Researcher: The target is an LpdD-like chaperone-like domain-containing protein from Saccharibacillus.

Target sequence: MARTYTYHSDAAQKEIVVERRDVGRDTLLIVTGGAAHIGAVSTAYMERGEVRVQTCVVPGHREQVLSEPAARRAARLLRRTVTVAMGIHYDGLTRAQIDEISAVVQRKIGERLEEPKN

Starting minibinder: MKLKLKATIEYKGKTFVYEKENENGEDKIVIDTDDFLIYGLYTDGKIFILVGPYDINDFESIFVELDEDETYVEGESKNKKATLSAIFEVTIE

Backbone model:
Amino acid sequence: MARTYTYHSDAAQKEIVVERRDVGRDTLLIVTGGAAHIGAVSTAYMERGEVRVQTCVVPGHREQVLSEPAARRAARLLRRTVTVAMGIHYDGLTRAQIDEISAVVQRKIGERLEEPKN
Amino acid sequence: MKLKLKATIEYKGKTFVYEKENENGEDKIVIDTDDFLIYGLYTDGKIFILVGPYDINDFESIFVELDEDETYVEGESKNKKATLSAIFEVTIE
């Protein structure tokens, strides 16, 4: 059964959630919004001083547009392996709304990366 | 297919110009520098660009879907002392 998930600008600050879980020295980020799911998973790691990324995309989804650059940036900043699992779905998005969602996602990921590890 | 990205970036008073083609038939183009990441992706007939300075405490990434010819983006640092602007152009062959 399909449900309609309508985007409003003020909803992004509340509905887009970034969870960080450390896996030893590495990091897993789970990013969801709207109809939560997994549309893409990107794993970035350091190899010979450079970042490499591998992405798995569920057919029909486009979250790799955000998950891959997010994983790459996080791995470069942390210098460890980072996996970003991302599932964000809202119906009827305009280009401006997609840009706004992207900005909120990147900001919230940055906030999680700034948090001290225990 | 071939993707070619041309990017002209003004960042912290300096101008950077890049041209890069996709590698190995991939649907993406990555320009990863010490100062910023430029990530381009072609999917579902559309081209998306993310440009993100690595100084994440001062700048947010800019994400845009490209139009047919050129796309201009700009951003400011949080303290409003620095700017980033870019013009992106993609060719699909």
């Amino acid at each position: 059964m399909a449900r309609t998930y309508t985007y409003h600008s003020d909803a992004a600050q509340k509905e887009i959630v970034v969870e960080r879980r450390d896996v030893g020295r590495d990091t897993l980020l789970i990013v969801t919004g709207g109809a939560a799911h997994i549309g893409a998973v990107s794993t970035a790691y350091m190899e010979r001083g450079e970042v490499r990324v591998q992405t798995c995309v569920v057919p029909g989804h486009r979250e790799q547009v955000l998950s891959e650059p997010a994983a790459r940036r996080a791995a470069r900043l942390l210098r460890r392996t980072v996996t970003v699992a991302m599932g964000i779905h809202y119906d009827g998005l305009t280009r401006a709304q997609i840009d706004e969602i992207s900005a909120v996602v990147q900001r919230k990921i940055g906030e999680r990366l700034e948090e001290p590890k225990n | 297919m071939k993707l070619k990205l041309k990017a002209t970036i003004e960042y912290k008073g300096k101008t950077f110009v890049y041209e890069k083609e996709n590698e190995n038939g991939e649907d993406k183009i990555v320009i990863d520098t010490d100062d910023f990441l430029i990530y381009g992706l072609y999917t579902d007939g559309k081209i998306f660009i993310l440009v993100g300075p690595y100084d994440i405490n001062d700048f947010e990434s800019i994400f845009v879907e490209l139009d047919e010819d050129e796309t201009y983006v700009e951003g400011e640092s949080k303290n409003k002392k620095a700017t980033l602007s870019a013009i992106f152009e993609v060719t699909i062959e």

Modeller: All structures and binding effects here come from prediction rather than measurement.

Researcher: Does the binder mutation K28Y retain, exceed or fall short of the starting design's binding?

Modeller: It is predicted to fall short. Binder Lys28, on strand 3, forms a salt bridge with target Glu68, despite the like charge of target Arg72 nearby. Tyrosine gives up that pairing, which may explain the loss, but the candidate cannot be placed reliably on the target.

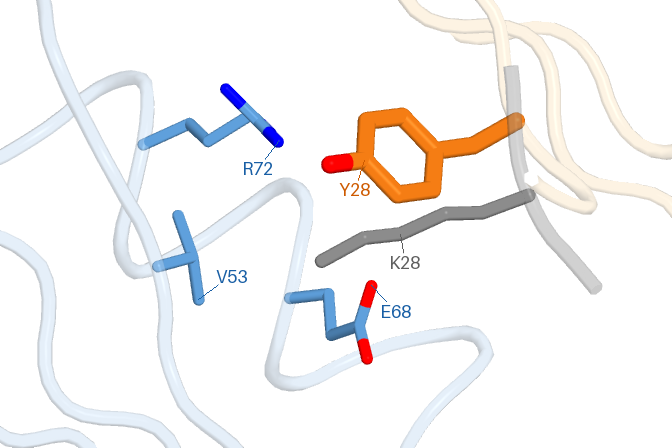
K28Y with target Val53, Glu68 and Arg72, showing the old side chain in gray, the new in orange and target residues in blue. Each close-up shows one of several predicted models, with close polar atoms joined by dashes; the text goes by what most predictions agree on, which may be fewer bonds.

Researcher: Is the combined effect of L50N, G52D and K78P on affinity positive, negative or null?

Modeller: Positive, as modelled, so this becomes the working design. On binder strand 5, Asn50 keeps leucine's contact with target Pro69 but not Gln106, and Asp52 rests against target Arg73, which glycine only grazes. Binder loop residue Pro78 gains contact with target Ala103, while binder Asp44 loses its salt bridge to target Arg62. An acid beside arginine plausibly helps, but no single mutation can be credited.

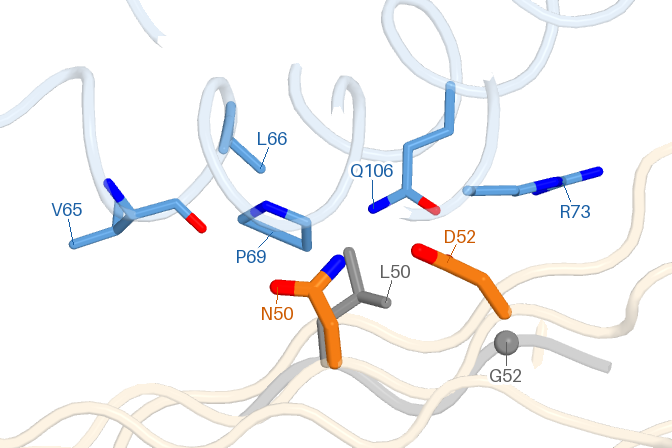
L50N and G52D with target Val65, Leu66, Pro69, Arg73 and Gln106.

Researcher: Should I worry about what E60R with F63W does to binding?

Modeller: Yes, binding is predicted to worsen greatly. On binder strand 6, Phe63 lies against target Val65, Leu66, Ile98 and Ser102. Tryptophan reaches target Asp99 but leaves Leu66 and Ile98, perhaps fitting this hydrophobic patch poorly. Binder Arg60 loses glutamate's faint contact with target Arg73 and puts positive charge in a loop near a basic surface. Either change could be responsible.

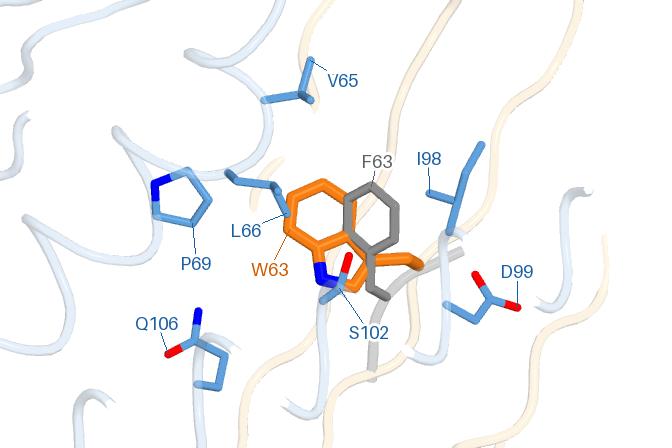
F63W with target residues including Val65, Leu66, Ile98, Asp99 and Ser102.

Researcher: Should I prioritize F48L when choosing which binders to make?

Modeller: No, predicted binding falls sharply. Binder Phe48, on strand 5, spans target Arg62 and Val65, whereas leucine reaches only Val65. Binder Asn50 also slips off target Pro69. The broad aromatic ring probably offers the arginine a surface that the smaller leucine cannot.

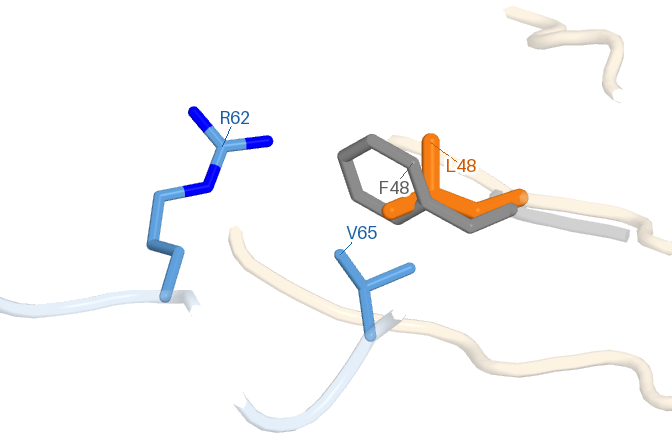
F48L with target Arg62 and Val65.

Researcher: Is L37K with F63M predicted to improve on the working design?

Modeller: No, it is a large predicted step backward, with no dependable binding pose. Binder Leu37, on strand 4, normally nestles against target Pro69, Arg72 and Arg73, where lysine would probably be repelled. Methionine removes the ring that binder Phe63 lays on the hydrophobic patch. Their effects cannot be separated.

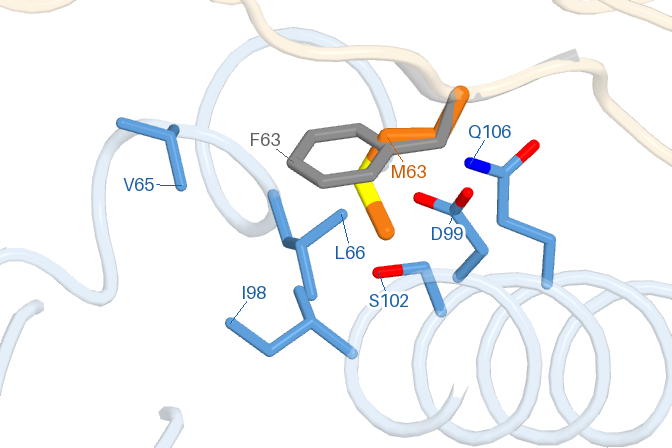
F63M, laid onto the earlier design's pose, with target residues including Val65, Leu66, Ile98 and Ser102.

Researcher: Does D32W with T43M match, exceed or fall short of the working design?

Modeller: It falls short in predicted binding. On binder strand 3, Trp32 trades aspartate's salt bridge to target Arg76 for packing against target Val51, Arg72 and Arg76. On strand 4, binder Met43 meets target Arg62, Gln64 and Val65 more fully than threonine. Yet binder Leu37 loses target Arg72, and binder Tyr54 loses target Arg73. The added bulk apparently does not repay these losses.

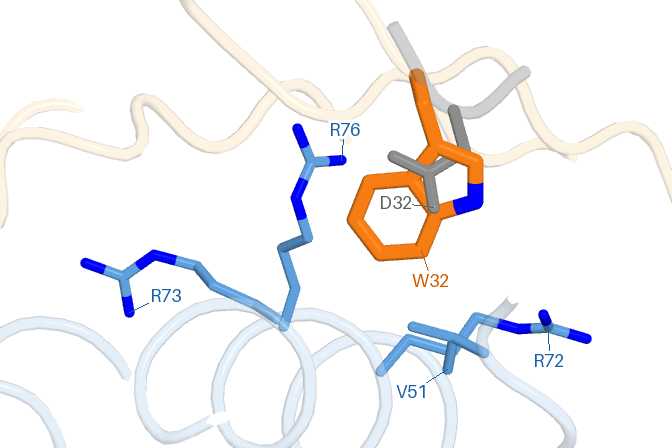
D32W with target Val51, Arg72, Arg73 and Arg76.

Researcher: Is the effect of T43D on affinity positive, negative or null?

Modeller: Positive in the prediction, and it joins the working design. Binder Thr43 only brushes target Gln64 and Val65, while aspartate forms a salt bridge with target Arg62. A complementary charge seems to make use of a previously underused position.

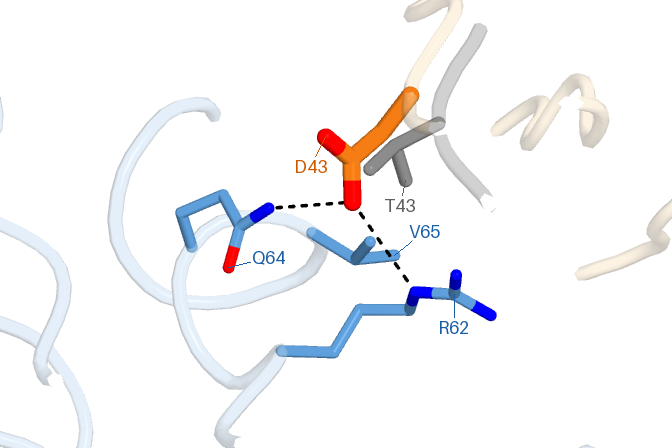
T43D with target Arg62, Gln64 and Val65.

Researcher: Should I be concerned about combining N50L, P53I and I56G?

Modeller: Yes, binding is expected to be much weaker. On binder strand 5, Leu50 still touches target Pro69 but cannot make asparagine's hydrogen bond to the backbone of target Val65. Binder Ile53 loses proline's backbone hydrogen bond to target Arg73. In the following loop, Gly56 lacks the side chain that meets target Gly110 and Glu114. Any of these losses may contribute.

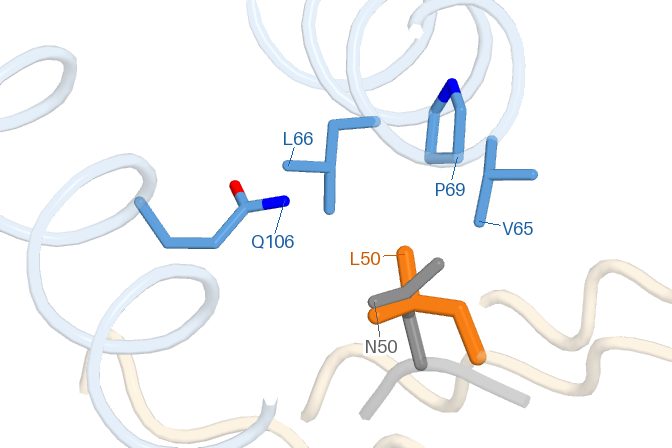
N50L with target Val65, Leu66, Pro69 and Gln106.

Researcher: Does the candidate with K81N and V90I deserve priority?

Modeller: Yes, predicted binding rises, and both mutations carry forward. Neither binder position, 81 in a loop or 90 on strand 8, contacts the target consistently before or after. Elsewhere, binder Glu60, Phe63 and Glu65 gain backbone hydrogen bonds to target Gln106, Asp99 and Arg95, respectively. This suggests an indirect change in how the binder sits, from either mutation or both.

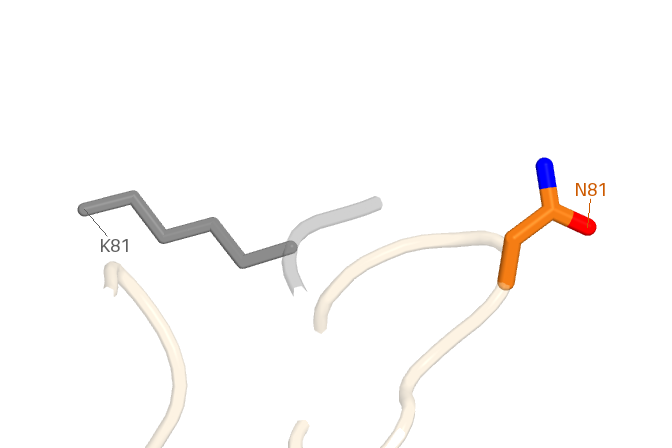
K81N, with the old binder laid onto the new pose and no target residue close enough to draw.

Researcher: Would G40Q with E60M be an improvement on the working design?

Modeller: No, it is a major step backward in predicted binding. Binder position 40, on strand 4, has no lasting target contact as either residue. In the binder loop, Met60 loses glutamate's backbone hydrogen bond to target Gln106, and binder Tyr54 loses its hydrogen bond to target Arg76. This candidate alone cannot apportion the damage.

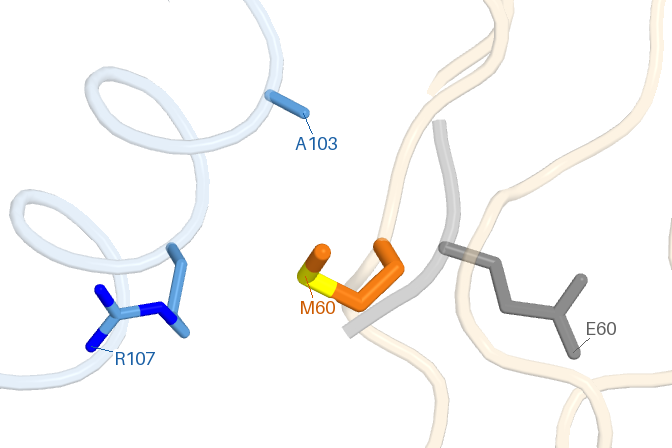
E60M with target Ala103 and Arg107.

Researcher: With E10K, E60M and T71S together, is binding retained, raised or reduced?

Modeller: Greatly reduced, by prediction. Binder positions 10, on strand 1, and 71, in a loop, make no stable target contact either way. Met60 again lacks the bond to target Gln106, and binder Asp52 also loses contact with that glutamine. Suspicion falls on E60M, though it is not isolated here.

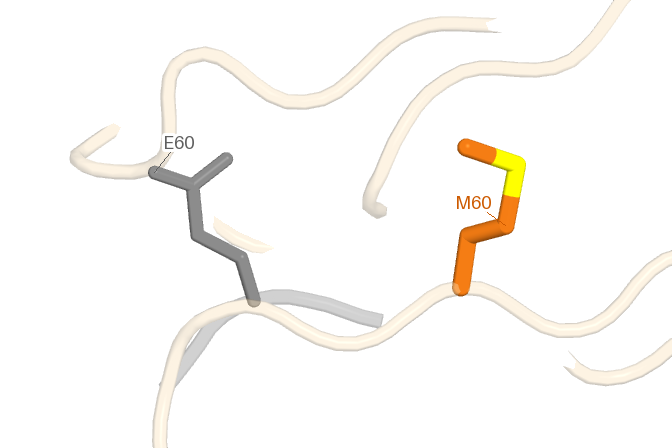
E60M, with the old binder laid onto the new pose and no target residue near enough to show.

Researcher: Is the effect of E60M alone positive, negative or null?

Modeller: Strongly negative for computed affinity, so it could account for both preceding results. Binder residues 60 and 52 again lose their hold on target Gln106, and new packing of binder Phe59 against target Arg73 and Gly110 does not compensate. Since the lost bond at 60 involves backbone, glutamate may help indirectly, by positioning the loop or complementing nearby target arginines.

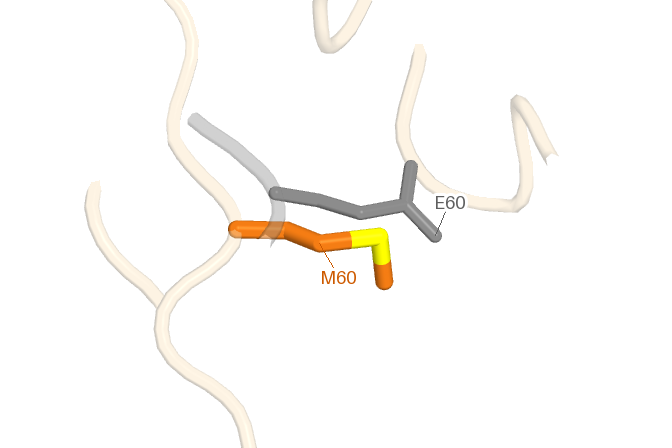
E60M, with no target residue close enough to draw.

Researcher: Should I worry about G40Q by itself?

Modeller: Yes, binding is predicted to worsen, though less than with E60M. Neither glycine nor glutamine engages the target steadily, but binder Glu65 loses its salt bridge to target Arg95. Adding a side chain to strand 4 might disturb the sheet, although the contacts do not establish this.

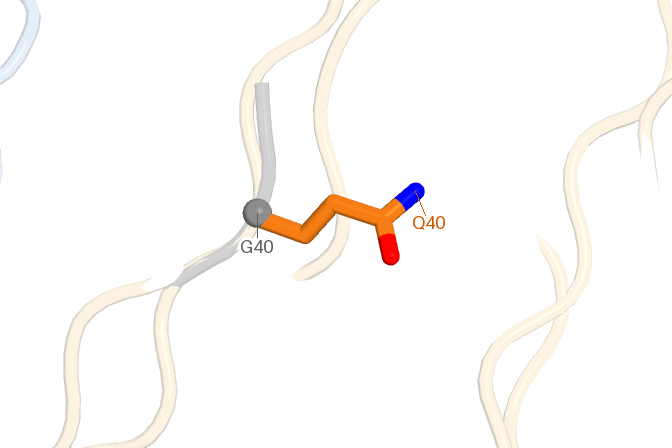
G40Q, with no target residue near enough to show.

Researcher: Should Y54R be a priority to make?

Modeller: No, expected binding drops steeply. Binder Tyr54, in a loop, lies against target Arg73, Arg76 and Leu77 and hydrogen bonds to Arg76. Arginine would remove the ring and bring like charges together. That is a plausible cause, but the candidate's placement is too uncertain to assign new contacts.

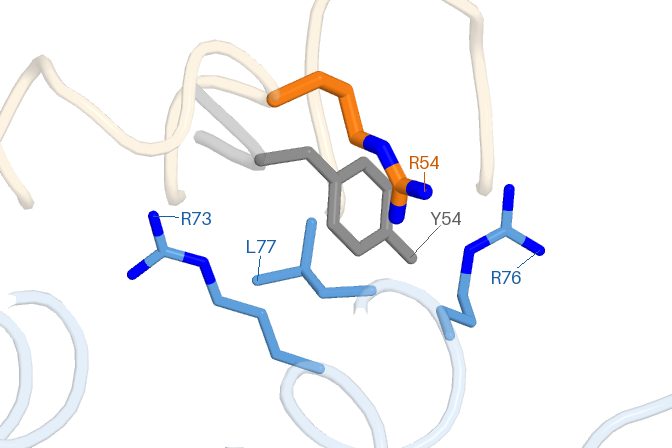
Y54R with target Arg73, Arg76 and Leu77.

Researcher: Is D55V predicted to be an improvement?

Modeller: No, a step backward. Binder Asp55, in the same loop, only grazes target Arg73, and valine gains a backbone hydrogen bond to it. However, binder Tyr54 loses its hydrogen bond to target Arg76, and binder Ile56 leaves target Gly110. Rearranging the loop and removing an acid may outweigh the gains.

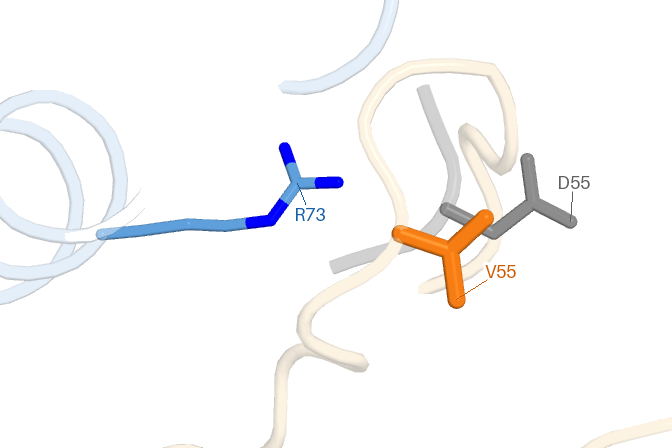
D55V with target Arg73.

Researcher: Does L41M retain, exceed or fall short of the working design's binding?

Modeller: It is predicted to exceed it, and the mutation is kept. On binder strand 4, Leu41 contacts only target Val65, whereas methionine reaches target Gln64, Val65, Glu68 and Pro69. Its longer, flexible chain seems to follow the helix better. Binder Tyr39 and Asn50 also gain hydrogen bonds, to target Arg72 and the Val65 backbone respectively.

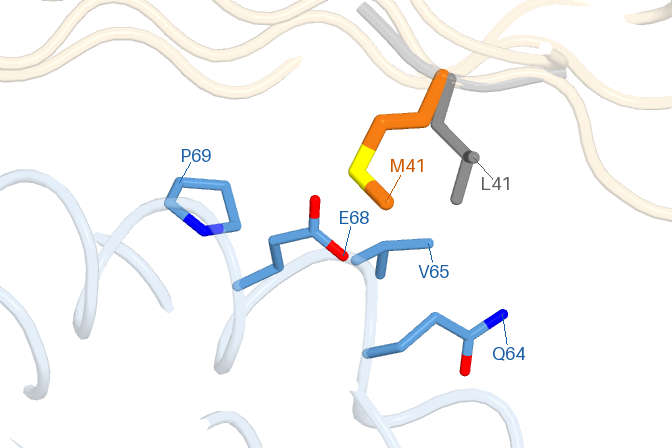
L41M with target Gln64, Val65, Glu68 and Pro69.

Researcher: Is the effect of E76L on affinity positive, negative or null?

Modeller: Negative, as computed. Binder position 76, on strand 7, hardly reaches target Asp99 as either residue. Binder Tyr39 loses its hydrogen bond to target Arg72, but the local contacts do not explain the result.

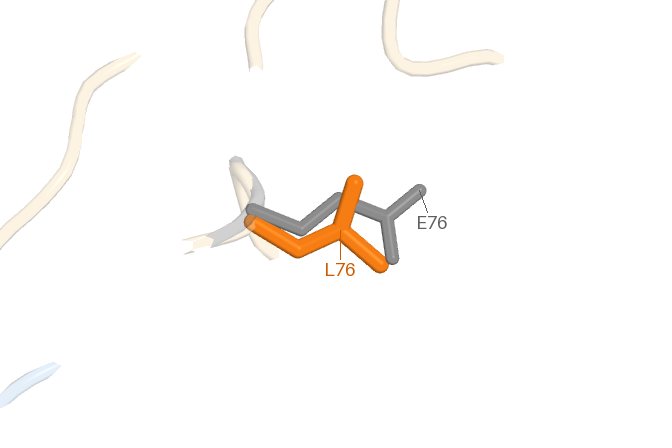
E76L, with no target residue close enough to draw.

Researcher: Is D44M any cause for concern?

Modeller: No, predicted binding is about the same, so the working design keeps Asp44. This binder loop position only skims target Arg62 with either side chain, which may explain its tolerance.

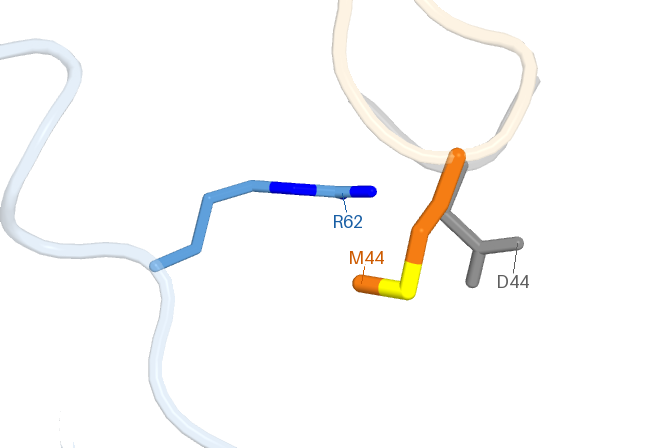
D44M with target Arg62.

Researcher: Which design comes out best overall?

Modeller: The one carrying L41M, T43D, L50N, G52D, K78P, K81N and V90I. It is predicted to bind far better than the start, with a confidently modelled interface.

Final sequence: MKLKLKATIEYKGKTFVYEKENENGEDKIVIDTDDFLIYGMYDDGKIFINVDPYDINDFESIFVELDEDETYVEGESPNKNATLSAIFEITIE

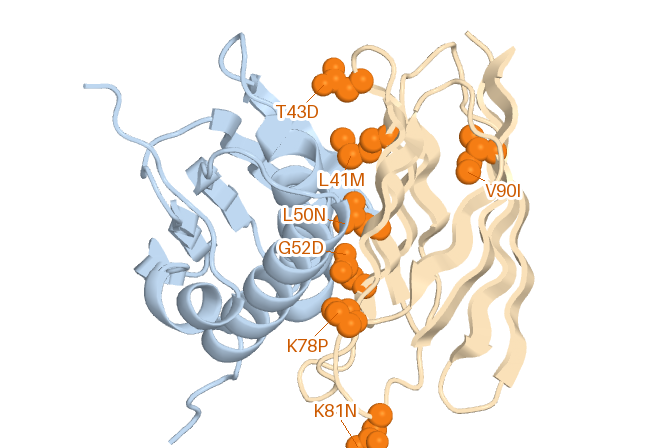
The whole final complex, with the target pale blue, the binder pale orange and side chains that differ from the start as orange spheres.

Researcher: What does this target want from a binder?

Modeller: The predictions favor a sheet that lays hydrophobic side chains across the target's helices. Binder Leu37 and Tyr39 cover target Pro69, flexible Met41 follows the same helix, and aromatic Phe48 and Phe63 meet target Val65, with Phe63 extending to target Leu66 and Ile98. Binder Asn50 adds a hydrogen bond to the target backbone.

Around that core, they favor complementary charges: binder Asp43 for target Arg62, binder Asp32 for target Arg76, binder Asp67 and Glu70 for target Arg95, and binder Lys28 for target Glu68. Of these, only positions 43 and 28 are tested singly. The binder loop does best keeping aromatic Tyr54 and acidic Asp55 and Glu60.

In the binder, the predictions argue against shrinking Phe48, putting arginine at 54 or replacing those loop acids with hydrophobic residues. They also favor keeping Gly40 and Glu76, since a position with little target contact is not necessarily free to change.